# Tuning a nanobody against a Rhodospirillaceae UPF0102 protein

The target, UPF0102 protein COB46_09095 from a Rhodospirillaceae bacterium: MTVSGRAKTSTKKRAQQRGRWAEVLARTMLKLKGHKILAKNYKTKVGEIDIITRKNNVIGFVEVKARRSEREAAEAISQHQKSRIERTAEHFMVHQPEHQNCDMRFDVALVTGPVSIHILYDAWRP

The starting nanobody: QVQLQESGGGLVQAGGSLRLSCAASGNISSIYLMGWYRQAPGKEREFVAAILWDGPTSYADSVKGRFTISRDNAKNTVYLQMNSLKPEDTAVYYCASRLKSYWGQGTQVTVSS

In silico complex, binder last:
């Protein structure tokens, strides 16, 4: 029991740290590519979005996928999760009149290692 | 597929009022945020007002206090009440669901001085 409990705690800690690092890496890469970060960990009662960005007249709603391998990172976002992200994006837009003329885009940041990141722009359309 | 149909445009004197309607049909369960946009000749399209189906609204500064967006969920219709109209409000008005890129064909509003 002690070893099992310790292993559970260590695995959860590693997943949390990997998730936090993946989000930092994703935001850093987006900034380097010229995006302004408008929000991080944007939460509403209908859902949450990891990163919201702006570049030119496009608002990017970014989901960060942090996995140990490319195979795990390639897993598709479920239709349920896409729907929640989409509703959350519309909540963001209704409260941001200065951005209402911008186009909306749904992106994925794939993080498979400490410096392994790929931004999939326009990863799905609603 | 969703179809959006605007109505209610026309010619009105400055200081007057108009109410625009936007009726939605088709797969309307996919519509959550609706907006009104306008485009004057030679100008870029600009945001006017938006409403979530559950109530929250927003307005461009240029129309705040004069225009009111509202909705009738039973009729799948969104309205734009335009009061205290000015000549600079003259434009083609479009309703839209921006998330899925559904746009109406537009209705002309002309405000004479």
């Amino acid at each position: 029991m002690t070893v099992s409990g310790r292993a559970k705690t260590s695995t959860k800690k590693r997943a949390q740290q990997r998730g936090r690092w993946a989000e930092v890496l994703a935001r850093t890469m987006l900034k380097l590519k010229g995006h302004k970060i408008l929000a991080k960990n944007y939460k509403t009662k209908v859902g949450e979005i990891d990163i919201i960005t702006r570049k030119n007249n496009v608002i990017g709603f970014v989901e960060v996928k942090a996995r140990r391998s490319e195979r795990e990172a390639a897993e598709a976002i479920s239709q349920h999760q896409k729907s929640r992200i989409e509703r959350t994006a519309e909540h963001f837009m209704v409260h941001q009149p200065e951005h209402q003329n911008c186009d909306m885009r749904f992106d994925v940041a794939l993080v498979t290692g400490p410096v392994s990141i790929h931004i999939l722009y326009d990863a799905w359309r609603p | 597929q969703v179809q959006l149909q605007e109505s209610g445009g026309g010619l009105v004197q400055a200081g007057g009022s108009l109410r625009l309607s936007c009726a939605a049909s088709g797969n309307i369960s996919s519509i959550y945020l609706m907006g009104w946009y306008r485009q004057a000749p030679g100008k870029e399209r600009e945001f006017v007002a938006a409403i979530l189906w559950d109530g929250p609204t927003s307005y461009a500064d240029s129309v705040k206090g004069r225009f009111t967006i509202s909705r009738d969920n039973a009729k799948n219709t969104v309205y734009l009440q335009m009061n205290s109209l000015k000549p600079e409000d003259t434009a083609v008005y479009y309703c839209a669901s921006r998330l899925k890129s559904y746009w109406g064909q537009g209705t002309q509003v002309t405000v004479s001085s």

The site centered on a helical stretch of the target carrying Glu86, Arg87, Glu90, His91, Val94 and His95. It continued through Pro97 and Gln100 to a loop (Asn101, Cys102) and strand (Asp103, Met104, Phe106), with Pro126 nearby. The nanobody met it with all three CDR loops and the framework residues Tyr37 and Phe47. Numbering is sequential along each chain and follows no antibody scheme.

Every structure and binding outcome here was computed, and none was measured. Each variant was built on, and compared with, the best design so far, called the template.

1. Y32F + L52Q made predicted binding much weaker. In the template, Tyr32 of CDR1 lay against target Arg87 and Glu90, and Leu52 of CDR2 against target Glu90, His91 and Val94. The swaps removed a hydroxyl and made a hydrophobic position polar, but the variant had no reliable pose to show which mattered.

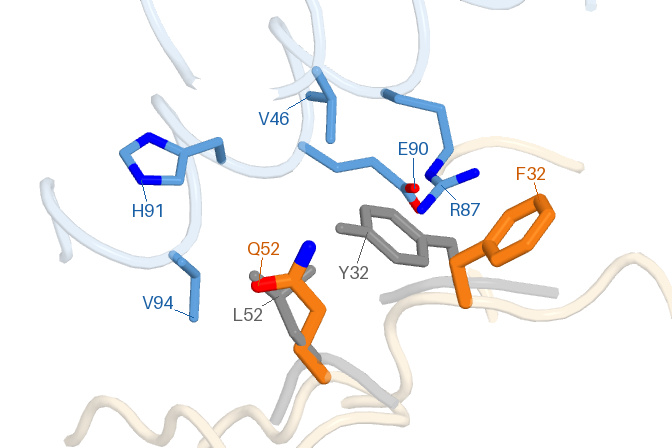
Y32F + L52Q by target Val46, Arg87, Glu90, His91 and Val94, with old side chains gray, new ones orange and target residues blue. Only one of the repeated predictions is pictured each time, with dashes for its possible hydrogen bonds; the text follows the consensus of the predictions, so the two can differ.

2. With L52E + S58T, predicted affinity fell. Glu52 only grazed target His91, and a carboxylate may be unwelcome so near target Glu90. In CDR2, Ser58 had hydrogen-bonded to target Gln100 and the Val94 backbone, whereas Thr58 simply rested on Val94 and His95. The pose shifted, and Leu33 lost its backbone bond to target Glu90.

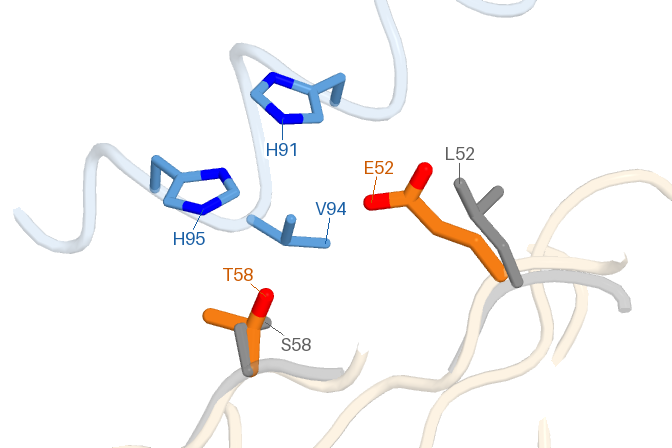
L52E + S58T by target His91, Val94 and His95, with the old binder laid onto the new pose.

3. S58E + R98Q was strongly disfavored by the calculation. Besides replacing Ser58, it removed Arg98 of CDR3, which had formed a salt bridge with target Asp103 and bonded to the backbone of target Gln100 and Cys102. No dependable pose emerged, so the cause stayed uncertain.

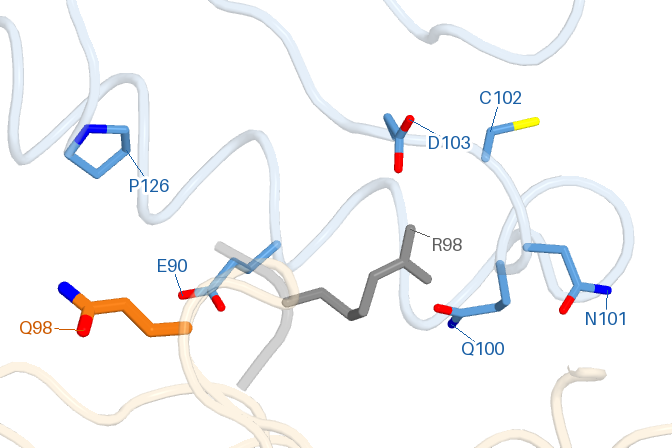
R98Q by target Glu90, Gln100, Asn101, Cys102, Asp103 and Pro126, with the variant laid onto the earlier pose.

4. L33F + K100R raised predicted affinity and became the template. Phe33 in CDR1 covered target Glu90 and Val94 as leucine had, with a broader surface but without the backbone bond. In CDR3, Lys100 had leaned on target Pro126; Arg100 instead touched target Met104 and bonded to the backbone of target Gln100 and Cys102, a natural job for a group with several hydrogen-bond donors. Arg98 gave up those bonds and switched its salt bridge from target Asp103 to Glu86.

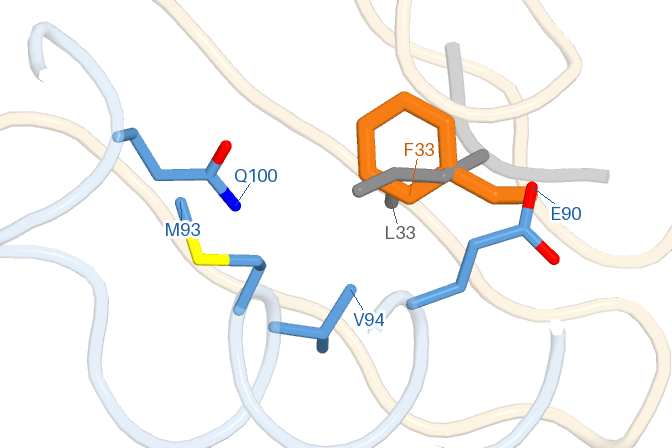
L33F by target Glu90, Met93, Val94 and Gln100.

5. The predicted effect of L52F + Y59F was strongly negative. Leu52 had been seated on the target helix, while Tyr59 of CDR2 hardly reached target Pro97. That makes the bulkier ring at 52 the likelier problem, though the variant gave no trustworthy pose to check.

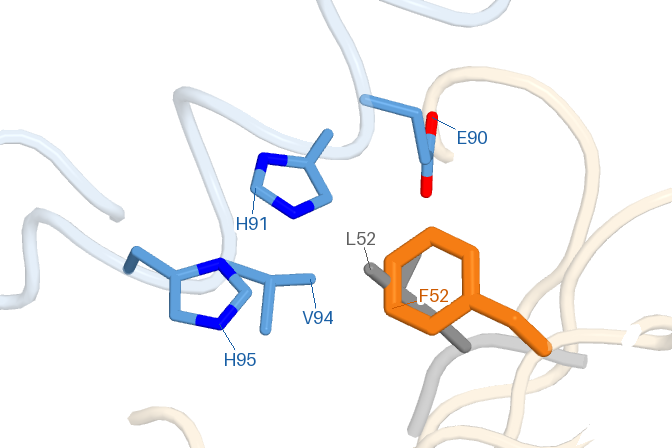
L52F by target Glu90, His91, Val94 and His95.

6. R98H + S101V strengthened predicted binding, and both swaps were carried forward. Position 98 traded its salt bridge with target Glu86 for a backbone hydrogen bond to target Glu90. Further along CDR3, Ser101 had only brushed target Pro126, whereas Val101 settled against it. A nonpolar side chain plausibly suits that proline ring, although either swap could have supplied the gain.

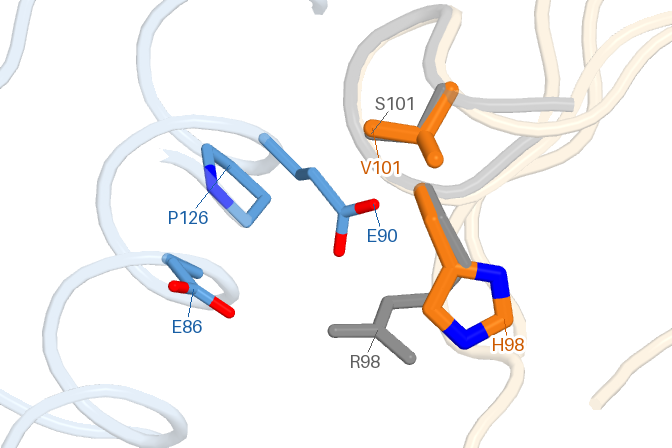
R98H + S101V by target Glu86, Glu90 and Pro126.

7. Predicted affinity dropped with F33K + H98R. Lys33 kept the contacts with target Glu90 and Val94 and added a hydrogen bond to target Gln100. Arg98 recovered the bridge to target Glu86 but lost the backbone bond to Glu90. The new polar contacts may not have repaid the cost of stripping water from charged groups.

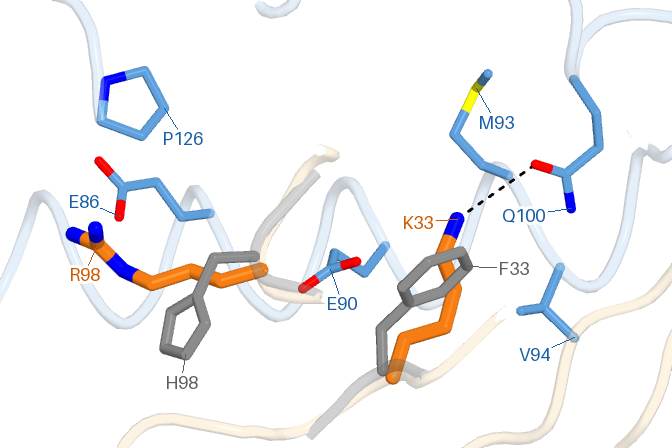
F33K + H98R by target Glu86, Glu90, Met93, Val94, Gln100 and Pro126.

8. S29I + L52F weakened predicted binding sharply. Ser29 in CDR1 had made a backbone hydrogen bond to target Arg87, and Ile29 held no lasting contact. Phe52 touched the same target residues as leucine, but Phe47 lost its backbone bond to target Asn101 and Pro56 left target His95. The larger ring may have disturbed the surrounding fit.

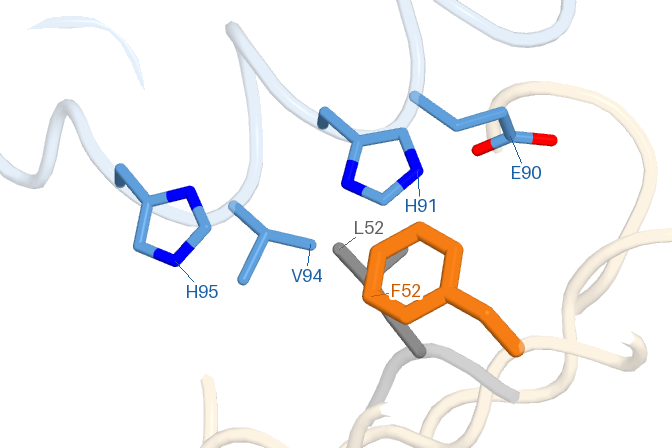
L52F by target Glu90, His91, Val94 and His95.

9. S29F + T57I left predicted affinity about unchanged, and the template stayed. Phe29 gave up the bond to target Arg87 and scarcely touched it, while position 57 in CDR2 only skimmed target Val94 before and after. That bond therefore looked dispensable, pointing toward L52F as the trouble in the previous variant.

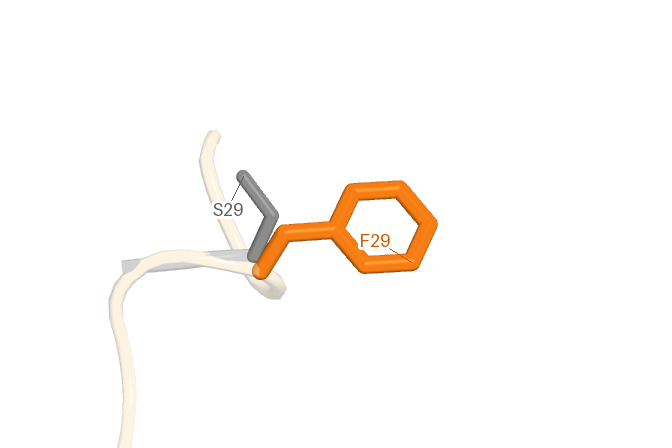
S29F, with no target residue close enough to be drawn.

10. P56F + T57S was favored by the calculation and became the template. In CDR2, Pro56 had touched only target His95, whereas Phe56 spanned His95 and Val94. Ala50 also closed onto target Val94, and Phe47 onto target Pro97. Ser57 remained as marginal as threonine, so better hydrophobic coverage by the new ring is the likelier explanation.

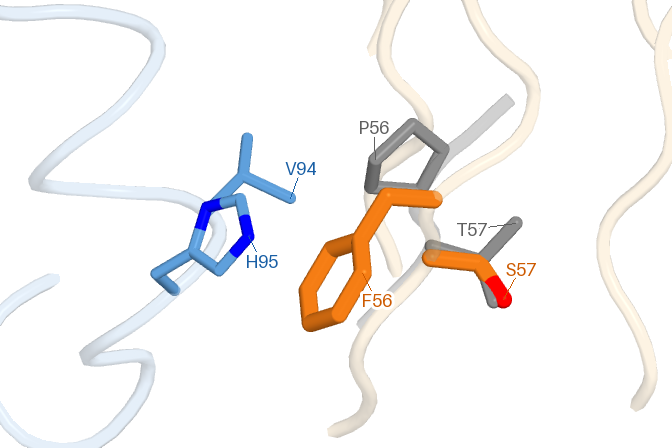
P56F + T57S by target Val94 and His95.

11. Y32K + F33N lowered predicted affinity. Tyr32 had by now spread across target Val46, Arg87, Glu90 and His91, and Lys32 held none of them steadily. Asn33 hydrogen-bonded to target Glu90 but left Val94, and His98 lost its backbone bond to Glu90. The new bond apparently could not replace two aromatic surfaces.

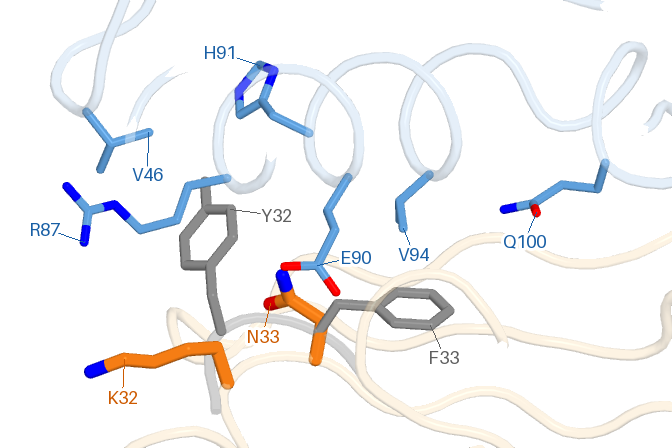
Y32K + F33N by target Val46, Arg87, Glu90, His91, Val94 and Gln100.

12. For L52A + F56Y, the predicted effect was negative. Ala52 still touched target Val94 but no longer reached His91, and Tyr32 slipped off target Val46, Glu90 and His91. Tyr56 kept the same partners as phenylalanine. The contacts pointed more to the shortened side chain at 52, without clearing the added hydroxyl.

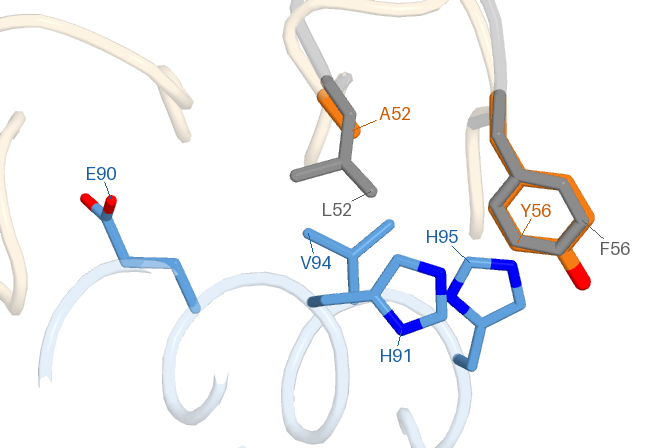
L52A + F56Y by target Glu90, His91, Val94 and His95.

13. Predicted binding was far weaker with Y32T + L99F. Thr32 touched target Arg87 and bonded to Glu90 but missed Val46 and His91. Leu99 in CDR3 had nestled among target Glu86, Ala89, Glu90, Met104, Phe106 and Pro126, with a backbone bond to Glu90. Phe99 reached only target Met93 and Met104, suggesting that the ring did not fit the leucine's niche.

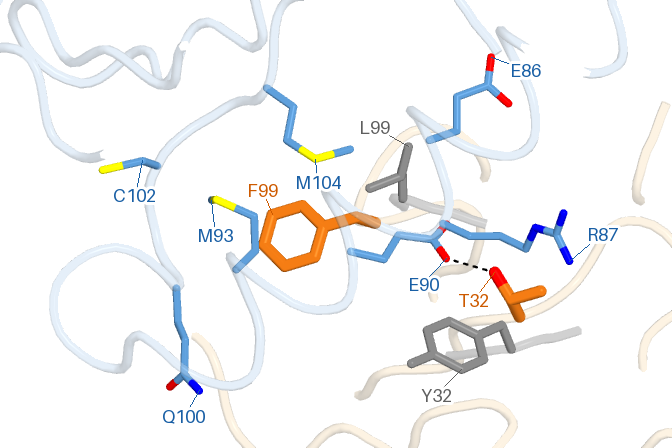
Y32T + L99F by target Glu86, Arg87, Glu90, Met93, Gln100, Cys102 and Met104.

14. Y32M + S58Y sent predicted affinity down steeply, and no reliable pose was found. Methionine replaced the broad ring at 32. Tyrosine replaced a small serine that had bonded to the backbone of target Val94 and sat against Pro97. Lost coverage or crowding could each be responsible.

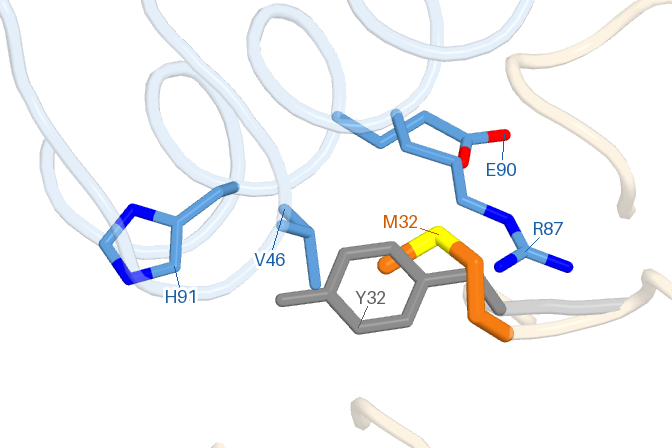
Y32M by target Val46, Arg87, Glu90 and His91, with the variant laid onto the earlier pose.

15. The calculation heavily disfavored Y32D + F33R. The charges paired as one might hope: Asp32 with target Arg87, and Arg33 with target Glu90, plus a hydrogen bond to target Gln100. However, Asp32 lost the tyrosine's other partners, and Phe47, Ala50 and His98 each lost a contact. Salt bridges seemed a poor trade for aromatic packing here.

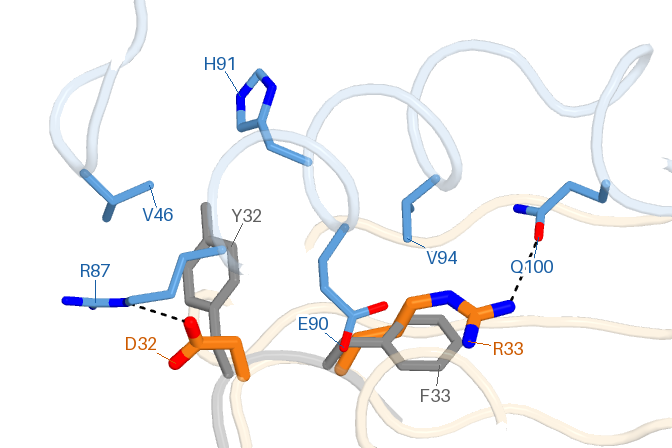
Y32D + F33R by target Val46, Arg87, Glu90, His91, Val94 and Gln100.

16. L52M + R100K weakened predicted binding, conservative as both swaps were. Met52 added target Glu90 to the leucine's contacts, but Tyr32 came away from target Val46, Glu90 and His91. Lys100 kept the bond to the backbone of target Gln100 and lost the one to Cys102, perhaps because a single amino group bridges the two less easily.

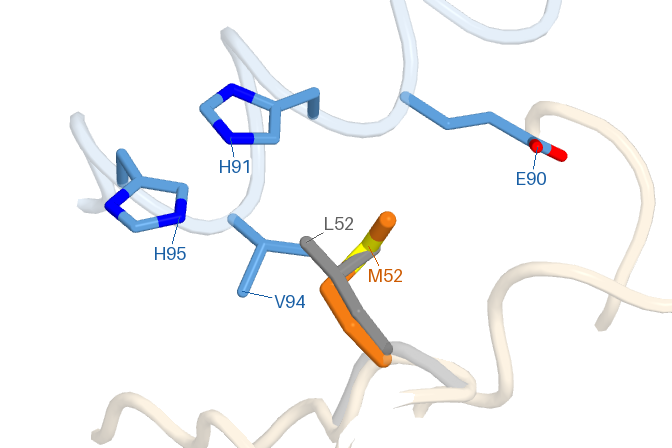
L52M by target Glu90, His91, Val94 and His95.

17. Y32K + F56Q produced a large fall in predicted affinity. Of the tyrosine's partners, Lys32 kept only target Arg87, a like charge. Gln56 hydrogen-bonded to target His95 but abandoned Val94, as did Ala50. Both ends of the helical patch lost aromatic cover, which probably outweighed the new bond.

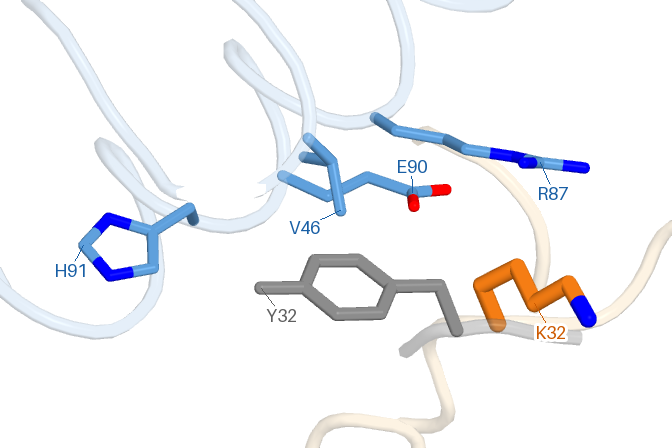
Y32K by target Val46, Arg87, Glu90 and His91.

18. Y32K + F56I also had a strongly negative predicted effect. Lys32 merely grazed target Arg87 and Glu90, and Ile56 reached target His95 but not Val94. Keeping position 56 hydrophobic did not rescue the design, though the shared lysine made the isoleucine hard to judge.

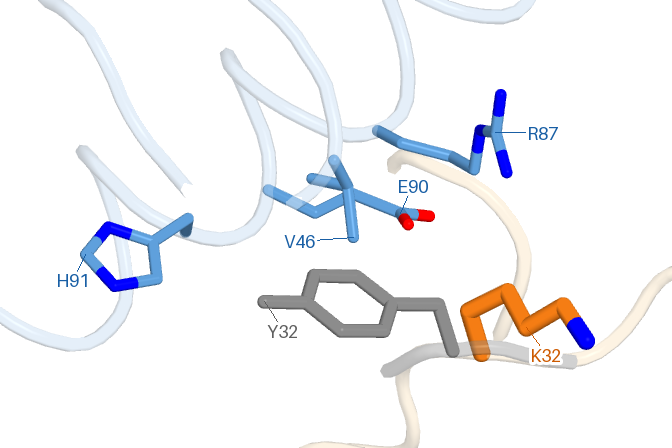
Y32K by target Val46, Arg87, Glu90 and His91.

19. With F33L + F56A, predicted binding was weaker. Leu33 kept the ring's contacts with target Glu90 and Val94, but Ala56 hardly reached Val94 or His95. Tyr37 lost its bond to target Gln100, Phe47 left target Pro97, and Ala50 left target Val94. The ring at 56 may have helped seat that whole side of the nanobody.

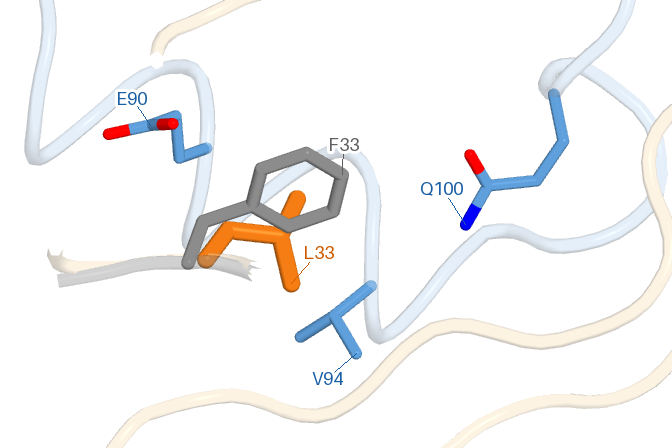
F33L by target Glu90, Val94 and Gln100.

The best design was variant 10, which carried L33F + P56F + T57S + R98H + K100R + S101V. Its modelled interface was confident, and its predicted binding was much stronger than the start's.

Its sequence: QVQLQESGGGLVQAGGSLRLSCAASGNISSIYFMGWYRQAPGKEREFVAAILWDGFSSYADSVKGRFTISRDNAKNTVYLQMNSLKPEDTAVYYCASHLRVYWGQGTQVTVSS

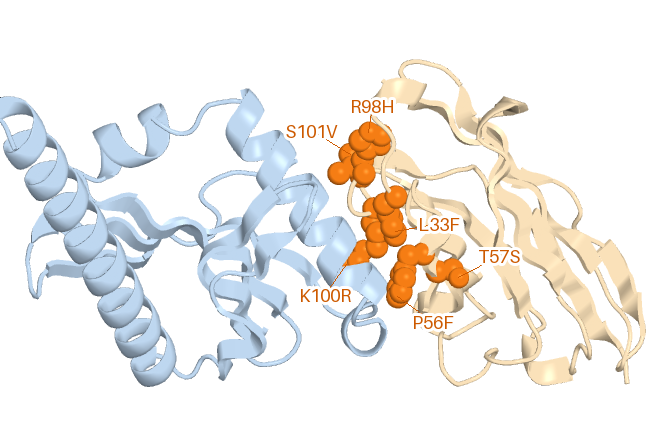
The whole final complex, with the target pale blue, the binder pale orange and side chains that differ from the start as orange spheres.

Swaps always came in pairs, so preferences at single positions remain inferences. The predictions favor aromatic cover along the target helix: Tyr32 over target Val46, Arg87, Glu90 and His91, Phe33 over Glu90 and Val94, and Phe56 over Val94 and His95. Between them, they favor a medium hydrophobic side chain, Leu52, and a small hydrogen-bonding one, Ser58, with Ala50 also against target Val94.

In CDR3, they favor Leu99 in the niche by target Ala89, Met104 and Phe106, and Val101 against target Pro126. The favored polar contacts are the His98 and Leu99 backbone bonds to target Glu90, and Arg100 reaching the backbone of target Gln100 and Cys102. Framework Tyr37 and Phe47 hold the neighboring stretch from target Pro97 to Asn101, while binder positions 29 and 57 appear more forgiving.

The calculations argue against extra bulk at 52, 58 or 99, against shrinking 52 or 56, and against trading the rings at 32, 33 and 56 for charged or polar side chains, even when those make a new salt bridge or hydrogen bond.